Mutating a nanobody against a DUF2750 protein

The target is a DUF2750 domain-containing protein from Sphingobacteriaceae, possibly one domain of a longer chain. Its site combines helices and loops, with hydrophobic side chains set among charged ones.

Target sequence: MLFKKLFSKREYARIDYTTLHNYRNKEKYFVRLKPWDWLSEKEIYVASVLNDKPTMITMHFWSQEIYLNANGEITVTELFSIAEKQYLDCRMDVPKDLDLVLIDSLERLENELKIIEFMDEKTELPFELQTPMSKQIKD

Starting nanobody: EVQLVESGGGVVQPGGSLRLSCVASRIDFGSSLFAWYRQTPGNQRDWLATITRKGQTKYADSVKGRFTVSRDNAKNTVYLQMNSLRPEDTALYYCRDPLYGYWGQGTLVTVSS

Numbering is sequential along each chain and follows no antibody scheme. All structures are model-generated, and effects on binding are predicted from those interfaces rather than measured.

Initially, the nanobody's CDR1 meets target Val101 and Asp104, while CDR3 lies against target His60 and Val101. CDR2 covers target Leu100 and surrounding charged residues, and framework Trp47 rests on target Lys96 and Asp97. Every mutation is made in the current lead, beginning with this nanobody.

Trial 1. What do Ser31→Lys and Leu33→Lys in CDR1 do alongside Leu99→Arg in CDR3?

Result: The variant scores far below the starting design. Leu33 originally contacts target Val101 and Asp104, and Leu99 meets target His60, but the variant cannot be placed reliably. Replacing hydrophobic packing with charges may be responsible.

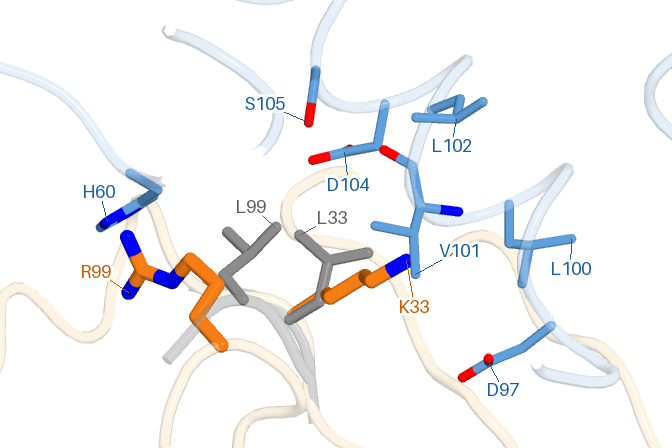
Leu99→Arg and Leu33→Lys are overlaid on the earlier pose near target His60, Val101 and Asp104, with old side chains gray, new ones orange and target residues blue. Only one of the repeated predictions is pictured each time, with dashes for its possible hydrogen bonds; the discussion ignores those that don't recur across predictions.

Trial 2. How does CDR2 respond to Thr50→Asn, Arg53→Lys and Lys58→Gln?

Result: Predicted affinity is much lower, and no dependable pose emerges. In the current lead, Thr50 hydrogen-bonds to target Asp97, Arg53 pairs with target Asp104 and Glu112, and Lys58 with target Asp99. This network may need particular side-chain lengths and charges.

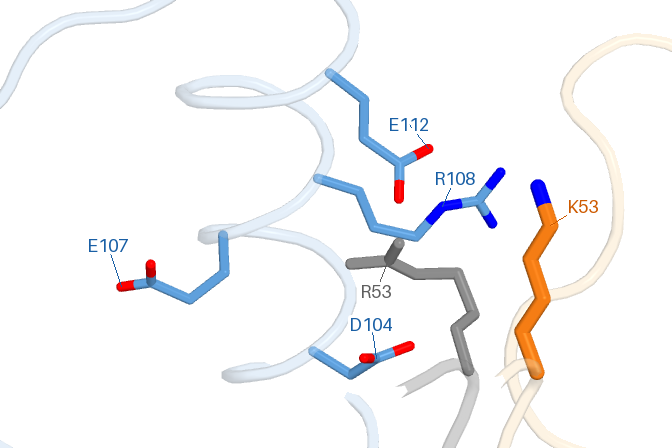
Arg53→Lys is shown near target Asp104, Arg108 and Glu112.

Trial 3. What follows from Arg53→Tyr and Thr57→Gln in CDR2, with Tyr100→Gln in CDR3?

Result: The calculation disfavors them. Position 53 loses its salt bridges, and Gln100 touches target His60 without tyrosine's hydrogen bond. Either loss could outweigh a new contact between binder Leu99 and target Val101.

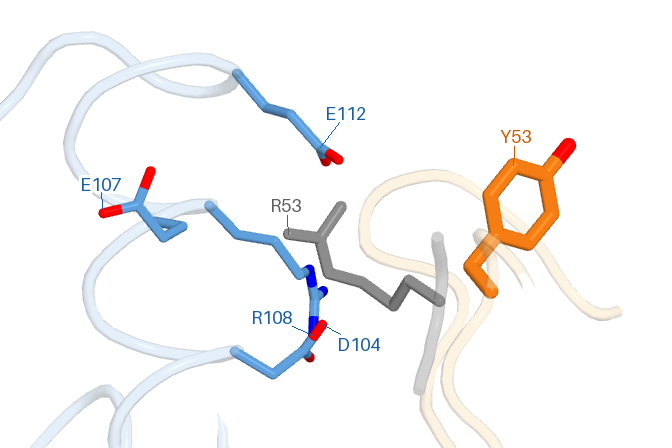
Arg53→Tyr appears beside target Asp104, Arg108 and Glu112.

Trial 4. How do Gln56→Ala in CDR2 and Pro98→Ala and Leu99→Ile in CDR3 fare?

Result: This variant scores above the starting design and becomes the current lead. Ala56 only grazes target Leu100, Ala98 has less contact with target Val101 than proline does, and Ile99 stays against target His60. These contacts do not explain the gain.

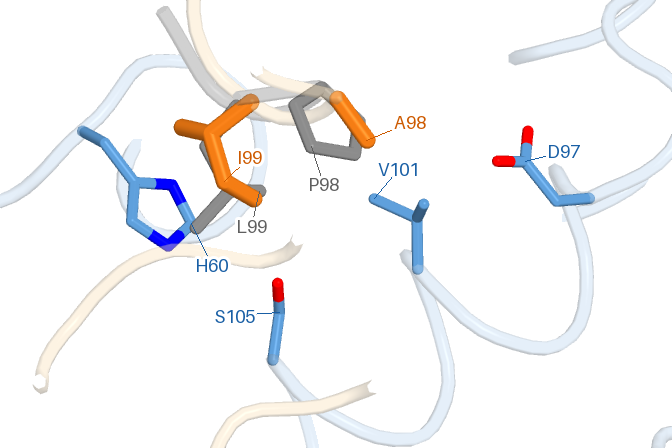
Leu99→Ile and Pro98→Ala are drawn with target His60, Asp97 and Val101.

Trial 5. What happens with Leu33→Tyr and Ala35→Trp in CDR1, plus Tyr100→Trp?

Result: They are strongly disfavored by the calculation, which finds no reliable arrangement. All three enlarge side chains facing the target, at Val101, Asp97 and His60 respectively, so crowding is plausible.

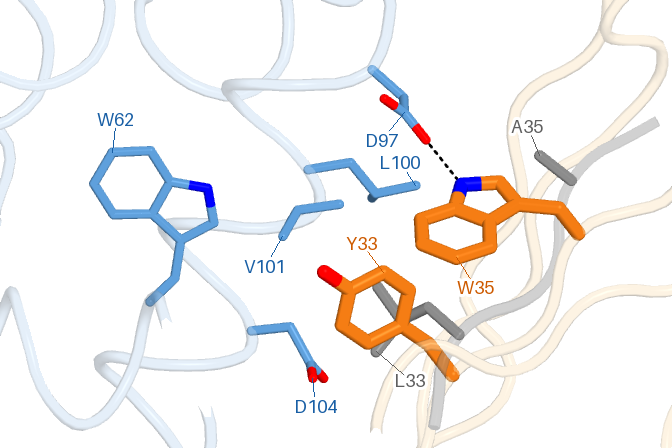
Leu33→Tyr and Ala35→Trp appear near target Asp97, Val101 and Asp104.

Trial 6. Where do Leu33→Met, Lys58→Gln and Tyr100→Leu leave the design?

Result: It scores far below the current lead, with its placement uncertain. Lys58 normally bonds to the backbone of target Asp16 and Lys96 and forms a salt bridge with target Asp99. Neutral glutamine cannot make that bridge, although altered packing at the other two positions may also matter.

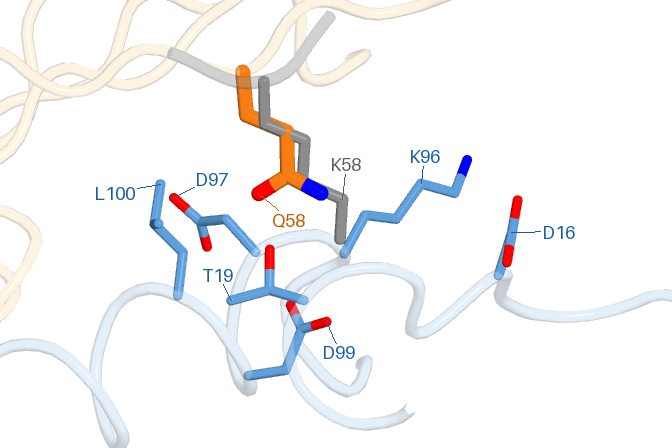
Lys58→Gln is shown among target Asp16, Lys96 and Asp99.

Trial 7. What is the effect of Thr52→Ser in CDR2 with the reversal Ile99→Leu?

Result: Predicted affinity is higher, and both mutations carry forward. Ser52 keeps its contact with target Leu100, which binder Leu33 now also reaches. Leu99 slips off target His60, and binder Lys58 loses its packing against target Asp16. Removing threonine's methyl group may let the loops settle around target Leu100.

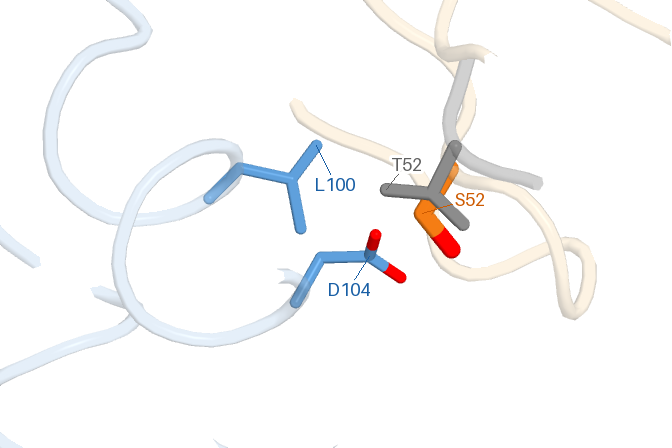
Thr52→Ser sits beside target Leu100 and Asp104.

Trial 8. How do Ser32→Asn, Arg53→Ser and Ala98→Arg, one in each CDR, perform?

Result: The calculation favors them, and all three enter the current lead. Ser53 trades arginine's salt bridges for side-chain and backbone hydrogen bonds to target Asp104, removing a positive charge near target Arg108. Arg98 adds a salt bridge to target Asp97 and lies against target Val101. Less repulsion and the new charge pair could both contribute, while Asn32 makes no lasting contact.

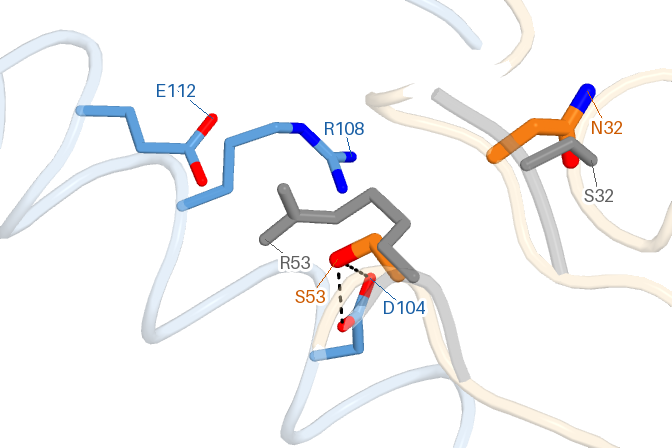
Arg53→Ser and Ser32→Asn are drawn with target Asp104, Arg108 and Glu112.

Trial 9. What comes of Ser52→Lys, Arg98→Tyr and Tyr100→Leu?

Result: Predicted affinity is far lower, without a trustworthy pose. Tyrosine cannot preserve the salt bridge to target Asp97, lysine may be too long beside target Leu100, and leucine offers target His60 no aromatic ring.

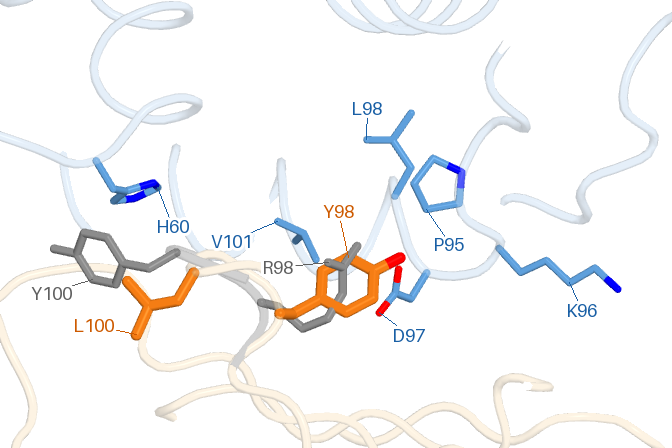
Arg98→Tyr and Tyr100→Leu are overlaid on the earlier pose near target His60, Asp97 and Val101.

Trial 10. What about Gly30→Arg in CDR1, Lys54→Thr in CDR2 and Gly101→Asp in CDR3?

Result: The variant scores above the current lead and replaces it. Neither Arg30 nor Asp101 steadily touches the target, and Thr54 gives up a salt bridge to target Glu112. Binder Tyr100 regains its hydrogen bond to target His60, so the benefit may be indirect.

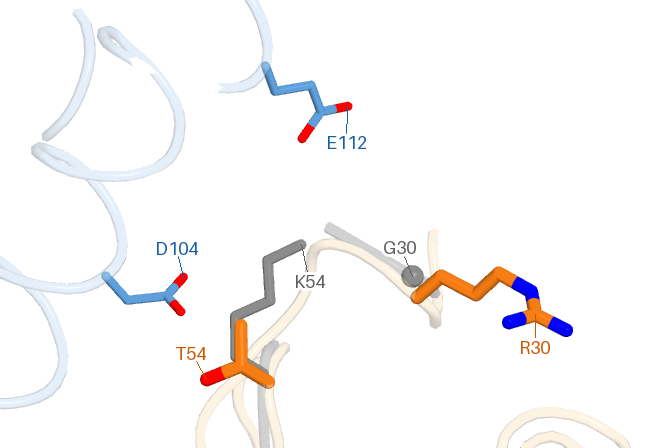
Lys54→Thr and Gly30→Arg appear with target Asp104 and Glu112.

Trial 11. How does the design respond to Leu33→Arg, Lys58→Ser and Arg98→His?

Result: The calculation heavily disfavors it and cannot settle on a pose. The mutations put a charge where leucine meets target Leu100 and Val101, and remove the salt-bridge partners of target Asp99 and Asp97. Any of these could be costly.

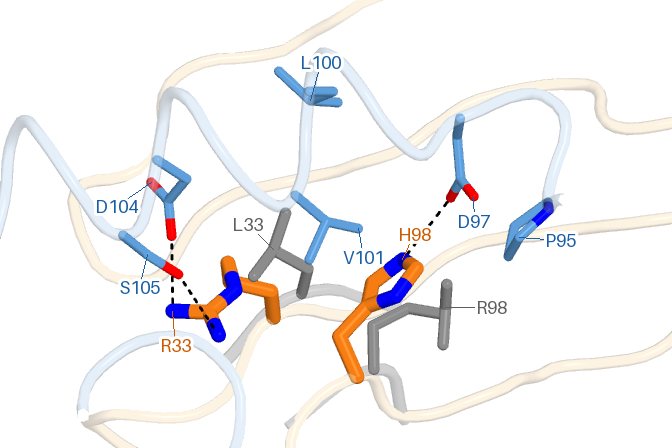
Leu33→Arg and Arg98→His are shown near target Asp97, Leu100 and Val101.

Trial 12. What do Ser53→Tyr and Tyr100→Phe change?

Result: The pair scores far below the current lead. Tyr53 leans on target Asp104 and Arg108, and Phe100 on target His60, but both positions lose their hydrogen bonds. Binder Arg98 also loses packing against target Asp97. Ring contacts apparently cannot make up the difference.

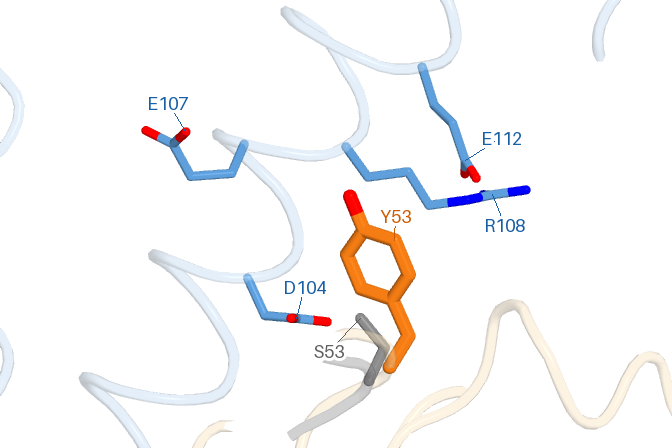
Ser53→Tyr is drawn beside target Asp104 and Arg108.

Trial 13. How do Ser31→Thr, Ala35→Tyr and Arg98→Tyr compare?

Result: Predicted affinity is lower. Tyr98 gains hydrogen bonds to target His60, Trp62, Ser63 and Ser105, Thr31 reaches target Glu112, and Tyr35 makes little contact. However, the salt bridge to target Asp97 disappears, as does the bond from binder Lys58 to target Lys96. Even with new salt bridges elsewhere, the rearrangement seems to cost more than it adds.

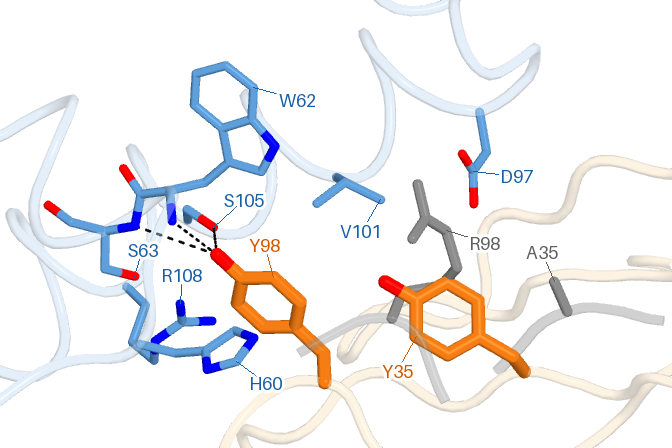
Arg98→Tyr and Ala35→Tyr appear among target His60, Trp62, Ser63 and Asp97.

Trial 14. Which way do Leu33→Ile and Ser53→Thr move the prediction?

Result: The calculation disfavors them. Thr53 keeps the hydrogen bonds to target Asp104 and adds packing, whereas Ile33 loses touch with target Leu100. Branching close to the backbone may fit less well at either position.

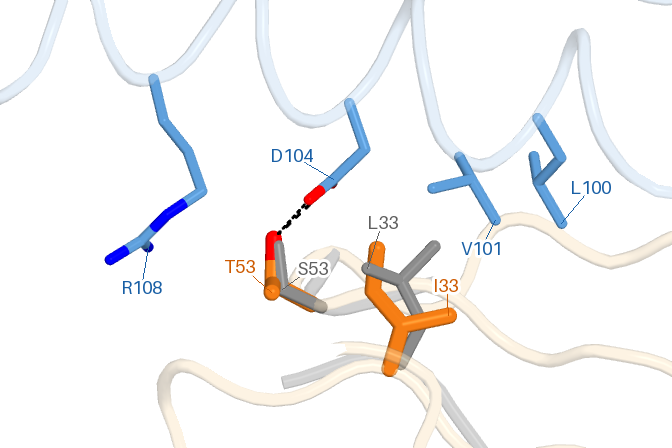
Leu33→Ile and Ser53→Thr are shown with target Leu100, Val101, Asp104 and Arg108.

Trial 15. What happens when Ser52→Thr, Ser53→Arg and Ala56→Gln restore starting residues?

Result: This version scores below the current lead. Arg53 recovers its salt bridges to target Asp104 and Glu112, but lacks serine's hydrogen bonds and again approaches positive target Arg108. Binder Leu33 also loses target Leu100, consistent with the packing shift in trial 7.

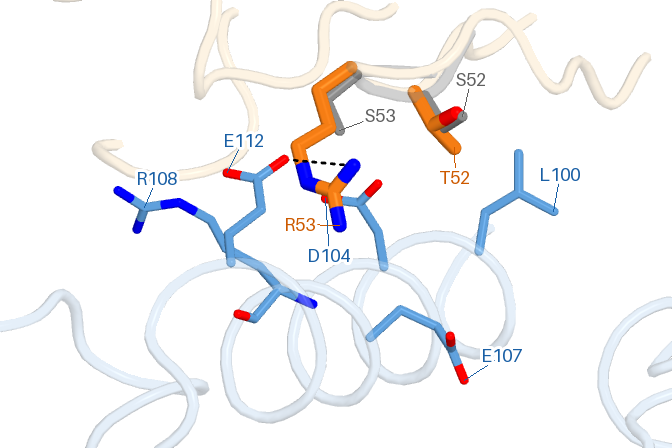
Ser53→Arg and Ser52→Thr lie near target Leu100, Asp104 and Arg108.

Trial 16. How do Thr57→Ile, Arg98→Lys and Tyr100→Phe fare?

Result: They give lower predicted affinity. Lys98 keeps the salt bridge to target Asp97 but not arginine's packing there, and Phe100 lacks the hydroxyl to bond with target His60. Either could matter, while position 57 still only brushes target Leu100.

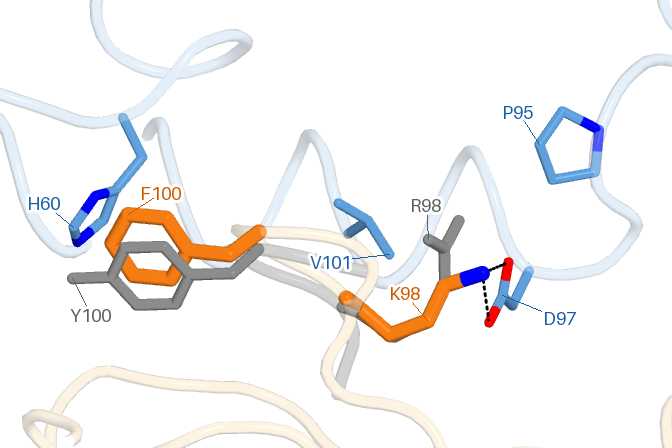
Arg98→Lys and Tyr100→Phe appear beside target His60, Asp97 and Val101.

Trial 17. What follows from Ser53→Arg, Thr54→Ser and Ala56→Ile?

Result: The set is disfavored by the calculation. Ile56 gains contact with target Leu100, and position 54 remains peripheral. Arg53 again exchanges hydrogen bonds for salt bridges beside target Arg108, where repulsion may offset the gains.

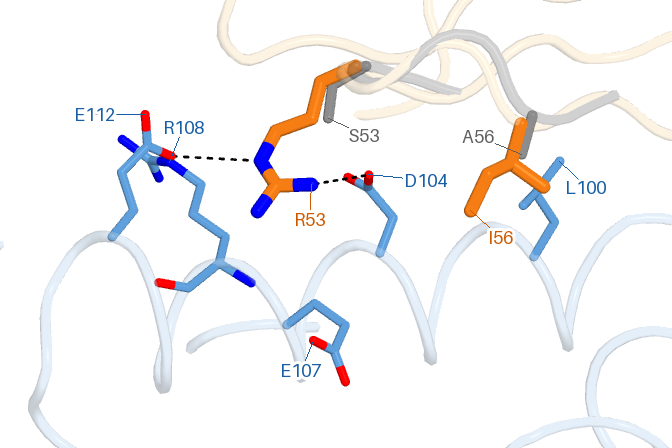
Ser53→Arg and Ala56→Ile are drawn with target Leu100, Asp104, Arg108 and Glu112.

The best design comes from trial 10 and scores far above the start. It carries Gly30→Arg, Ser32→Asn, Thr52→Ser, Arg53→Ser, Lys54→Thr, Gln56→Ala, Pro98→Arg and Gly101→Asp.

Final sequence: EVQLVESGGGVVQPGGSLRLSCVASRIDFRSNLFAWYRQTPGNQRDWLATISSTGATKYADSVKGRFTVSRDNAKNTVYLQMNSLRPEDTALYYCRDRLYDYWGQGTLVTVSS

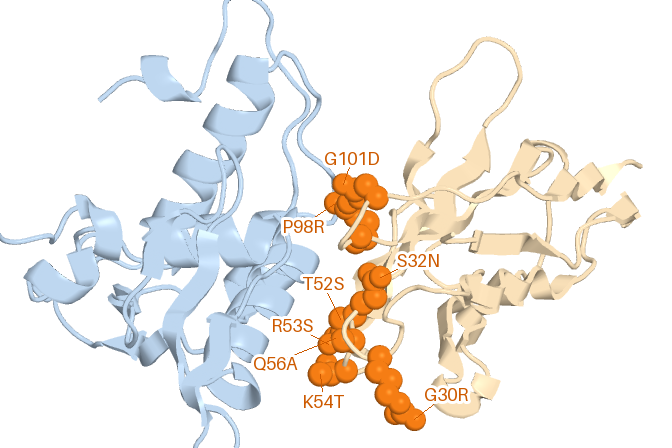
The whole complex shows the target in pale blue and the nanobody in pale orange, with side chains that differ from the start as orange spheres.

Because mutations come in groups, individual preferences are inferences. The predictions favor a binder with hydrophobic Leu33 against target Leu100 and Val101, and positive Lys58 and Arg98 paired with target Asp99 and Asp97. They also favor small serines at binder positions 52 and 53 beside target Leu100 and Asp104, and the ring and hydroxyl of Tyr100, alongside hydrophobic Leu99, at target His60. Binder Trp47 and Thr50 support the interface around target Asp97, though Trp47 is never varied.

The predictions disfavor designs that put charge or a different shape at binder position 33, enlarge Ser53 near target Arg108, remove the positive charge at 58 or 98, or replace Tyr100. Extra contacts alone do not ensure higher predicted affinity.